# Nanobody mutations against a bacterial nuclear transport factor 2 family protein

The site on this bacterial nuclear transport factor 2 family protein poses a mixed chemical problem. Its helices are rich in alanine and other nonpolar residues, while the adjoining strands and loops add arginines, an aspartate and exposed backbone. A binder has to cover the greasy surface without stranding polar groups away from water.

Target sequence: MRREEVATFAAQWAAAWNRADVEAVLAHFHDDIVFTSPTALAVAGTATVHGKPALRAYWRAALAGIGTLHFTVDRVLWDPASRELAIIYVSRVDGRVRRMSENLRFGEDGLIIAAEVFHGVAGED

Starting nanobody (VHH) sequence: QLQLVESGGGLVQAGGSMRLSCAASRNTNSYVVGWHRQAPGKQRELVAKIFGDGIEYADSVKGRFTISRDNTKNTVYLQMNSLKVEDTAVYYCAALLVMNGAEYWGQGTQVTVSS

Here is the predicted structure of the unmutated complex.
């Protein structure tokens, strides 16, 4: 993927989240996805969620009862050799702001096979 | 902003029961809501937590404490039975927003178990 295509993907990814469109986000993921997040550890006692059905359920539960959600992409970092993309963004959820990174690894078929969320510093409104 | 207010603490004799309440300023379904406690000179420890249908307890309170949620009142409860002197602590309600890890803490409520 060229850098221009990666930036377009990141914008589409943020737009899908901003619509709370879990299926649009999941459409990019391999069925055997491994998703890692600090809050998955708090929820399930393990930091990883395996497979699309479990990830769908996890994300739908995480969005339940949220009043507002908005992700703003700051920048992307792409390594074409490893097929890894970091989307650095600002997350605003129910008035709480946090800098975040969504780190994605793409398989040869163009589907995401691994994803990890890093929670950064809290932002100011 | 999510606000959490604990109530229901106080003095109770060993073997007694007490119910703590955590009133939230909004629905908490998208949060991991937990009760934590800190005894004098000790580190704060998780007591119980709830997210969706998932509930987890610390080993030291299993079978004696029950966490529950009433979404009509935006309130999470901790029912504490068969209280022991070692349950004496300040109990805090906390919520962790799953989508971005924001944390919210109440001010705490004192529970004192006398022998």
């Amino acid at each position: 993927m060229r850098r221009e295509e990666v930036a377009t993907f990141a914008a589409q990814w943020a737009a899908a989240w901003n619509r709370a469109d879990v299926e649009a986000v999941l459409a990019h993921f391999h069925d055997d996805i491994v998703f890692t997040s600090p809050t998955a550890l708090a929820v399930a006692g393990t930091a990883t969620v395996h497979g699309k059905p479990a990830l769908r359920a996890y994300w739908r539960a995480a969005l339940a009862g949220i009043g507002t959600l908005h992700f703003t992409v700051d920048r992307v970092l792409w390594d074409p050799a490893s097929r890894e993309l970091a989307i650095i963004y600002v997350s605003r959820v129910d008035g709480r702001v946090r800098r975040m990174s969504e780190n994605l690894r793409f398989g040869e078929d163009g589907l995401i096979i691994a994803a990890e969320v890093f929670h950064g510093v809290a932002g100011e409104d | 902003q999510l606000q959490l207010v604990e109530s229901g603490g106080g003095l109770v004799q060993a073997g007694g029961s007490m119910r703590l309440s955590c009133a939230a300023s909004r629905n908490t379904n998208s949060y991991v809501v937990g009760w934590h406690r800190q005894a004098p000179g000790k580190q704060r420890e998780l007591v119980a937590k709830i997210f969706g249908d998932g509930i987890e307890y610390a080993d030291s309170v299993k079978g004696r404490f029950t966490i529950s949620r009433d979404n009509t009142k935006n309130t999470v409860y901790l029912q504490m039975n068969s209280l022991k002197v070692e349950d004496t602590a300040v109990y805090y309600c906390a919520a962790l927003l799953v989508m971005n890890g924001a944390e919210y803490w109440g001010q705490g409520t004192q529970v004192t178990v006398s022998s």

All structures and outcomes here are computed, and none is measured at the bench. Residues are numbered sequentially along each chain, not by an antibody scheme. Each mutant is made from the running best, initially the starting design.

## N100P

Adding N100P to the binder is expected to make binding weaker. In CDR3, binder N100 hydrogen-bonds to target S91 and the backbone of target R96, and its own backbone bonds to target R98. It also rests against target V93, R98 and M100.

Proline has neither a side-chain amide nor a backbone NH, and it restricts the loop's shape, so it probably cannot sustain this network. The mutant has no reliably modelled pose, and N100 stays.

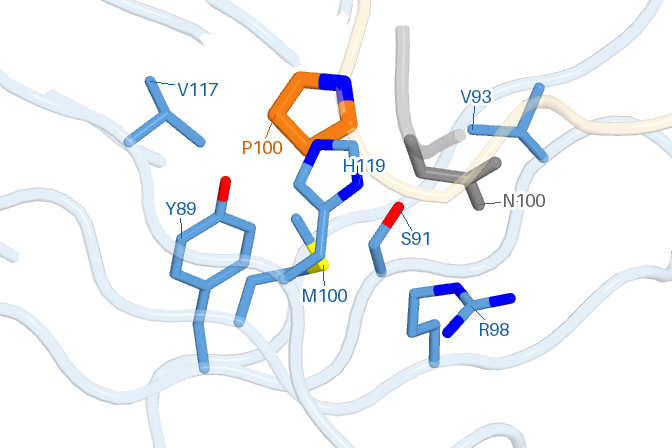
N100P near target S91, V93, R98 and M100, with the old side chain in gray, the new one in orange and target residues in blue. Throughout, dashed lines are the polar contacts of just the one model drawn; the text goes by what most predictions agree on, which may be fewer bonds.

## N100S

Owing to N100S, the complex is predicted to weaken. Serine keeps a backbone NH and can hydrogen-bond, but it is shorter than asparagine and may be unable to span target S91 and the backbone of target R96. Its actual contacts are uncertain. Together with the proline result, this suggests that the amide's reach and geometry matter, and N100 is retained.

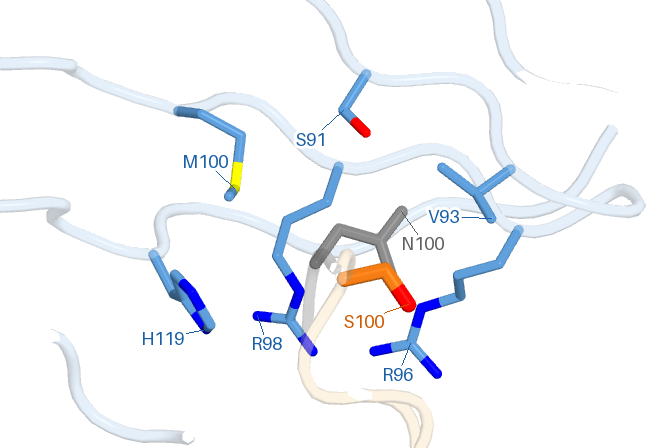
N100S among target S91, V93, R96, R98 and M100.

## K49E

With K49E, predicted binding deteriorates versus the running best. Binder K49, in CDR2, donates a hydrogen bond to the backbone of target A42, a helix residue. Glutamate cannot donate that bond and would bring negative charge toward a carbonyl oxygen. This is a plausible cause, although the mutant cannot be placed with confidence. Lysine stays.

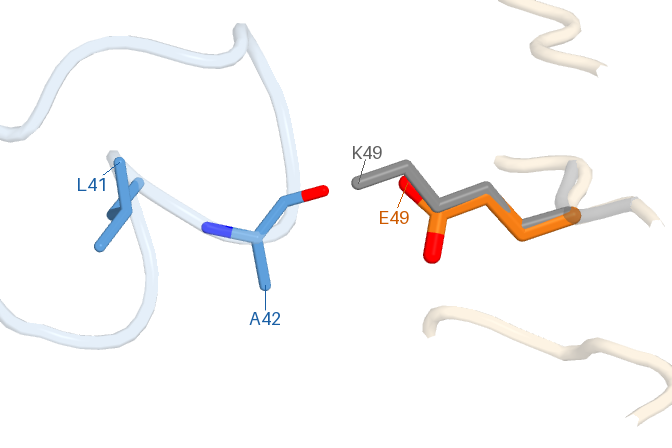
K49E, laid onto the earlier design's pose, beside target L41 and A42.

## S30L

The S30L mutant's affinity for the target is estimated to be lower than that of the running best. Binder S30, in CDR1, makes a backbone-to-backbone hydrogen bond with target A64 and touches target I66. Such a bond draws the chains close together, so leucine may be too bulky despite its nonpolar neighbours. No dependable pose emerges, and the mutation is dropped.

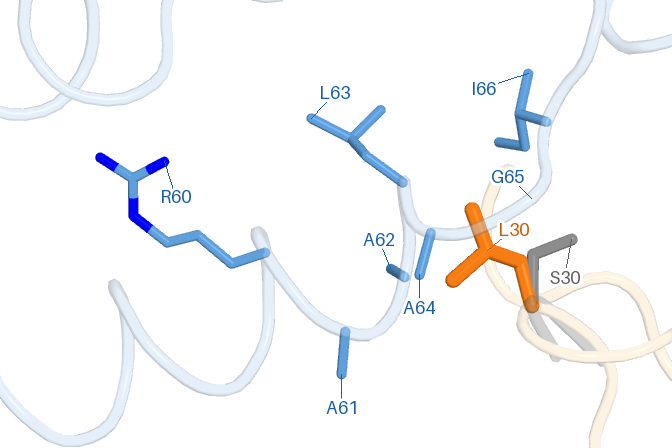
S30L, laid onto the earlier design's pose, near target A64, G65 and I66.

## V98N

Adding V98N to the binder should loosen binding, according to the prediction. Binder V98, in CDR3, lies against target T39, Y58 and A62 while its backbone hydrogen-bonds to T39. Asparagine is similar in size but polar, and burying its amide in this largely nonpolar patch probably costs favorable interactions with water. The new contacts are unresolved, and valine remains.

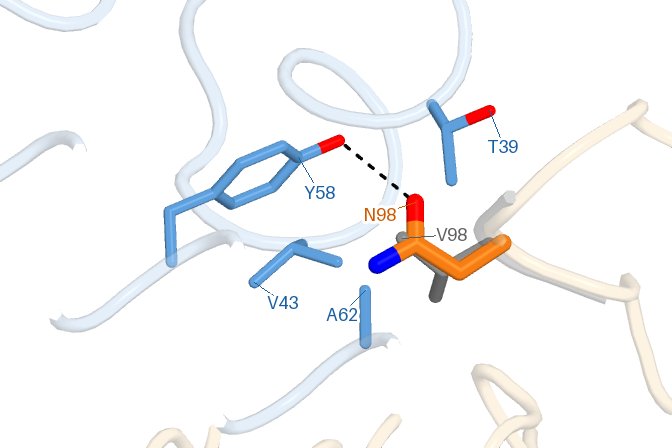
V98N with target T39, V43, Y58 and A62.

## G101K

Owing to G101K, the modelled complex weakens. Binder G101, in CDR3, hydrogen-bonds through its backbone to target R98. Lysine adds bulk and positive charge near that arginine, and it allows fewer backbone shapes than glycine. Any of these could be responsible, and the mutant's placement is too uncertain to separate them. Glycine is kept.

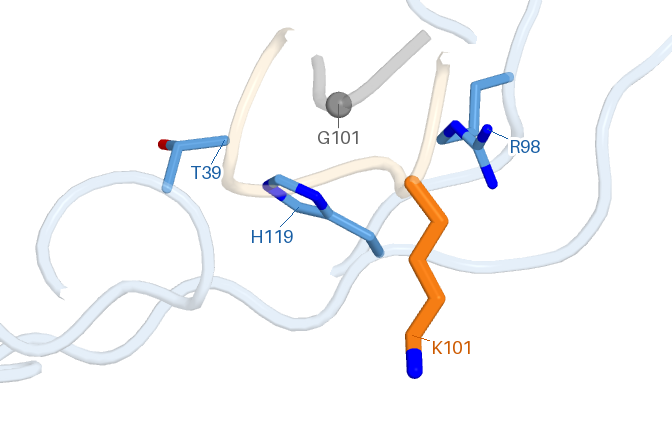
G101K, laid onto the earlier design's pose, near target T39, R98 and H119.

## S30W

With S30W, computed binding falls below that of the running best. Tryptophan puts a large, rigid ring system where binder S30 approaches target A64 and I66. The prediction does not settle on a pose, but the outcome echoes leucine's and suggests there is little room beside this target loop. The starting design remains the running best.

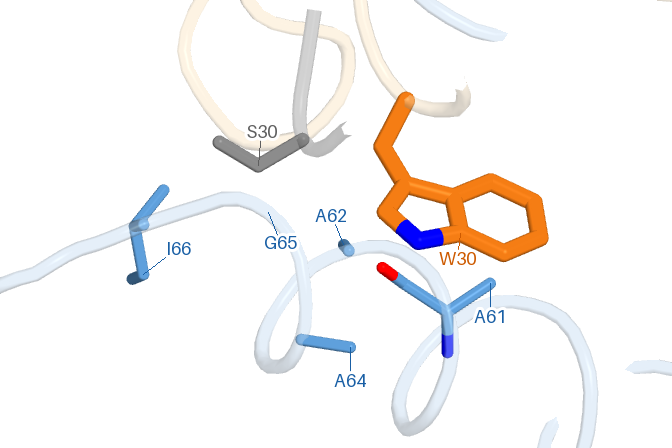
S30W beside target A61, A62, A64, G65 and I66.

## E56I

The E56I mutant's affinity is estimated to be higher than that of the running best. Binder E56, in CDR2, has no consistent contact with the target, whereas isoleucine settles against target A44. Replacing a carboxylate with a hydrocarbon side chain probably extends the nonpolar interface along this helix. E56I is carried forward.

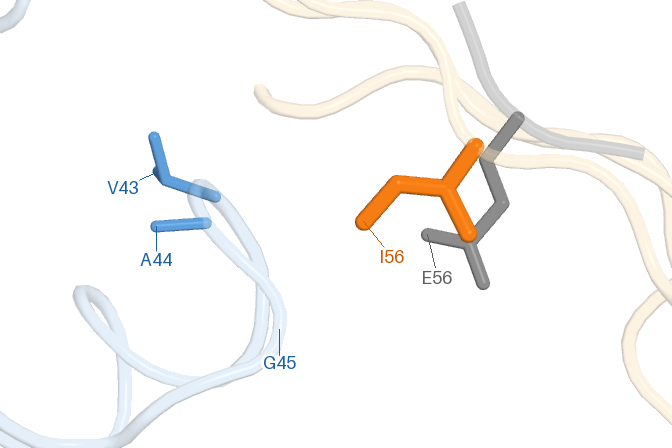
E56I next to target V43, A44 and G45.

## V98Y

Adding V98Y to the binder is expected to make binding much weaker. In the running best, binder V98 fits against target Y58 and A62 and keeps its backbone bond to target T39. The tyrosine mutant has no trustworthy pose, but its ring probably overfills this space. Read alongside V98N, the result points to a need for a side chain that is both compact and nonpolar. Valine stays.

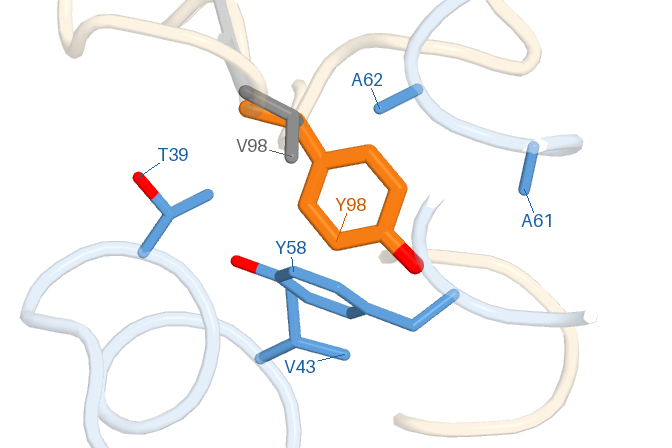
V98Y among target T39, V43, Y58, A61 and A62.

## Y104K

With Y104K, the complex is predicted to stay about as stable as before. Binder Y104, in CDR3, lies against target R96 and hydrogen-bonds to it, while lysine only grazes that arginine. Elsewhere, binder N100 gains packing against target R98, binder S30 loses a hydrogen bond to the backbone of target A64, and binder M99 loses contact with target I66.

The tyrosine's contacts therefore appear dispensable or readily offset. Lysine brings no clear advantage, so Y104 is retained.

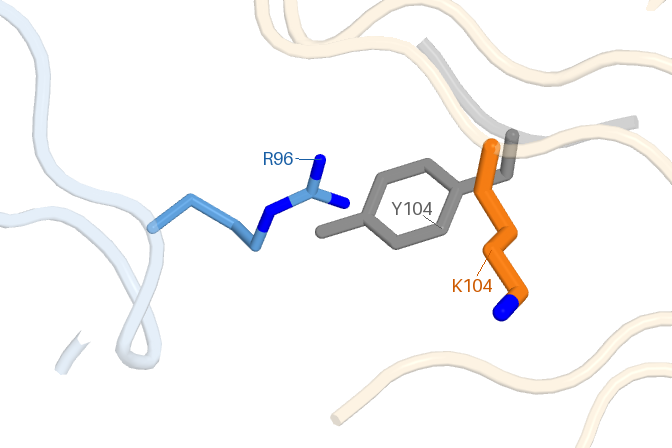
Y104K beside target R96.

## I56M

With I56M, predicted binding holds steady versus the running best. Binder I56 touches target A44, while the longer, more flexible methionine touches target G45 instead. The two nonpolar side chains seem to cover this patch about equally well, which suggests that exact shape matters little here. Isoleucine stays.

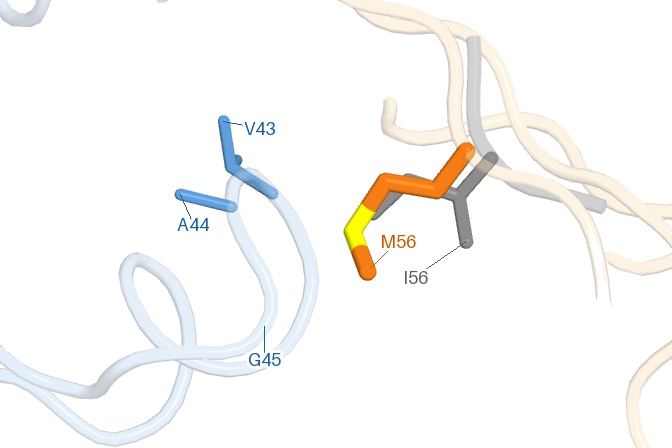
I56M next to target V43, A44 and G45.

## V32L

The V32L mutant's estimated affinity exceeds that of the running best. Before the mutation, binder V32 in CDR1 contacts target V43, and leucine reaches both target A42 and V43. Its extra carbon probably fills the space against the helix more completely. The gain comes even though binder S30 loses a hydrogen bond to the backbone of target A64. The running best now carries V32L/E56I.

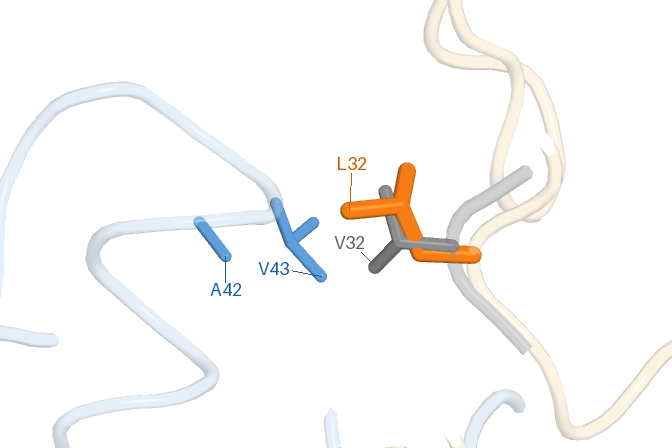
V32L with target A42 and V43.

## R26N

Adding R26N to the binder is predicted to weaken binding. Binder R26, in CDR1, rests against target D94 and forms a salt bridge with it. The shorter, neutral asparagine makes no lasting contact with the target.

Binder Q1 gains a hydrogen bond to target R96 and binder G101 gains a backbone bond to target R98, while binder M99 loses contact with target V93. The new bonds apparently fail to make up for the lost charge pair and packing, and R26 stays.

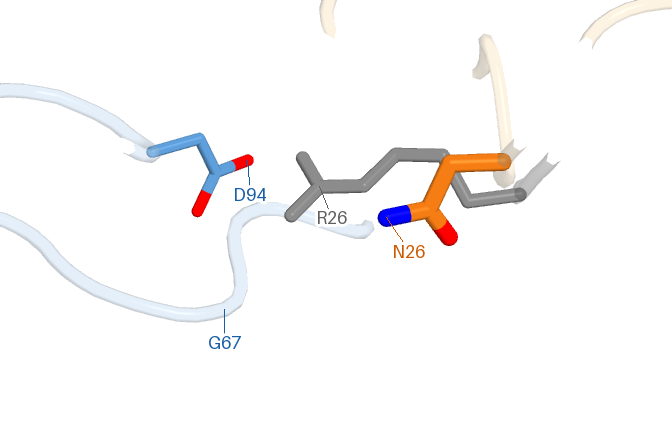
R26N near target G67 and D94.

## L32I

Owing to L32I, the modelled complex weakens greatly. Isoleucine touches target A42 and V43 just as leucine does. Binder S30 even regains a hydrogen bond to the backbone of target A64, and binder V98 gains packing against target T39, so the contacts do not explain the result.

One possibility is that branching next to the backbone, which isoleucine shares with valine, suits this position less well than leucine's branching farther out. L32 is kept.

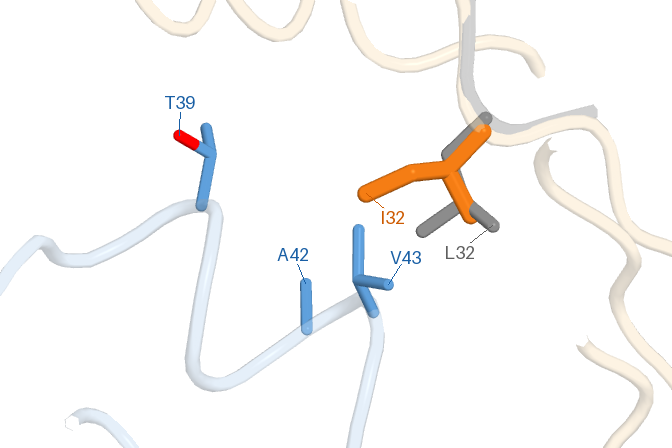
L32I with target T39, A42 and V43.

## S30G

With S30G, predicted binding improves over the running best. Glycine keeps the backbone-to-backbone hydrogen bond with target A64 but gives up serine's contact with target I66. Binder M99 also loses contact with that isoleucine.

These changes alone do not account for the gain. Since leucine and tryptophan both fare worse than serine, a reasonable inference is that minimal bulk or added backbone freedom lets CDR1 sit more comfortably against the target loop. S30G is carried forward.

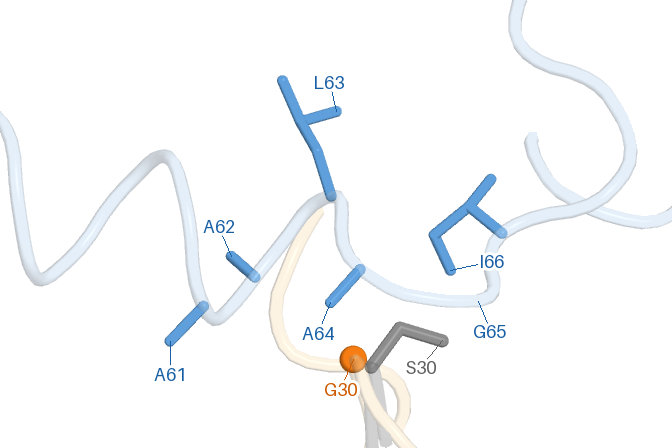
S30G alongside target L63, A64, G65 and I66.

## F51N

The F51N mutant's affinity is estimated to be far lower than that of the running best. Binder F51, in CDR2, spreads its ring across target V43, Y58, A61 and A62. Asparagine reaches only target V43, and binder I56 also loses contact with target A44. The smaller, polar side chain probably leaves the helical surface poorly covered and loosens neighbouring CDR2 packing. Phenylalanine stays.

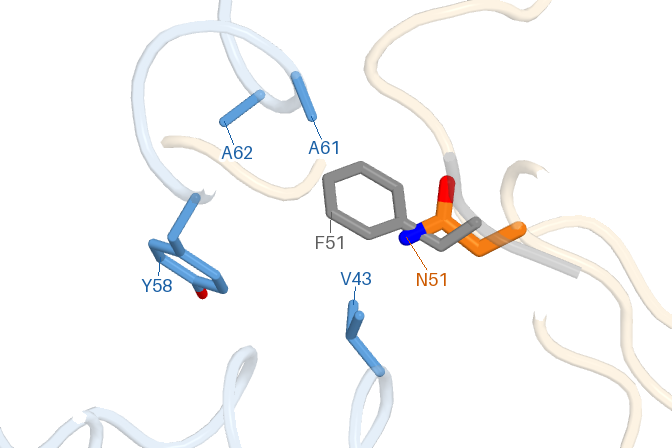
F51N among target V43, Y58, A61 and A62.

## S30G/V32L/E56I

The best design overall carries S30G/V32L/E56I. Its predicted binding is far better than that of the starting design, and its interface is modelled with confidence.

Final sequence: QLQLVESGGGLVQAGGSMRLSCAASRNTNGYLVGWHRQAPGKQRELVAKIFGDGIIYADSVKGRFTISRDNTKNTVYLQMNSLKVEDTAVYYCAALLVMNGAEYWGQGTQVTVSS

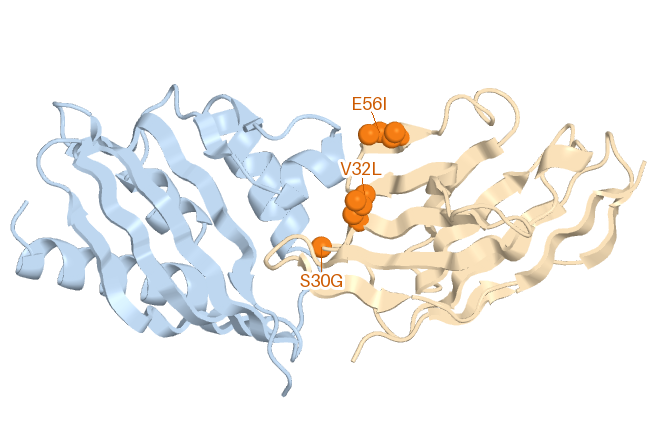
The whole final complex, with the target in pale blue, the binder in pale orange and the S30G/V32L/E56I changes as orange spheres.

## What the target wants from a binder

The predictions favor well-fitted nonpolar side chains over the target's helices. On the binder, that means a broad aromatic ring at F51, leucine at 32, a compact valine at 98, and isoleucine or methionine at 56. Binder M99 sits among target W17, A62, L63, L69, F71 and V93, although no mutant tests its importance.

Around this core, they favor specific polar partners: binder R26 for target D94, binder K49 for the backbone of target A42, and binder N100 for target S91, R96 and R98. Glycine is the preferred residue among those tried at binder positions 30 and 101, while position 104 accepts either tyrosine or lysine.

On the binder, the predictions argue against bulk at 30 or 98, asparagine in the nonpolar contacts at 51 and 98, and branching next to the backbone at 32. They also disfavor removing the positive charge at 26, reversing it at 49, adding lysine at 101, or trading the amide at 100 for serine or proline.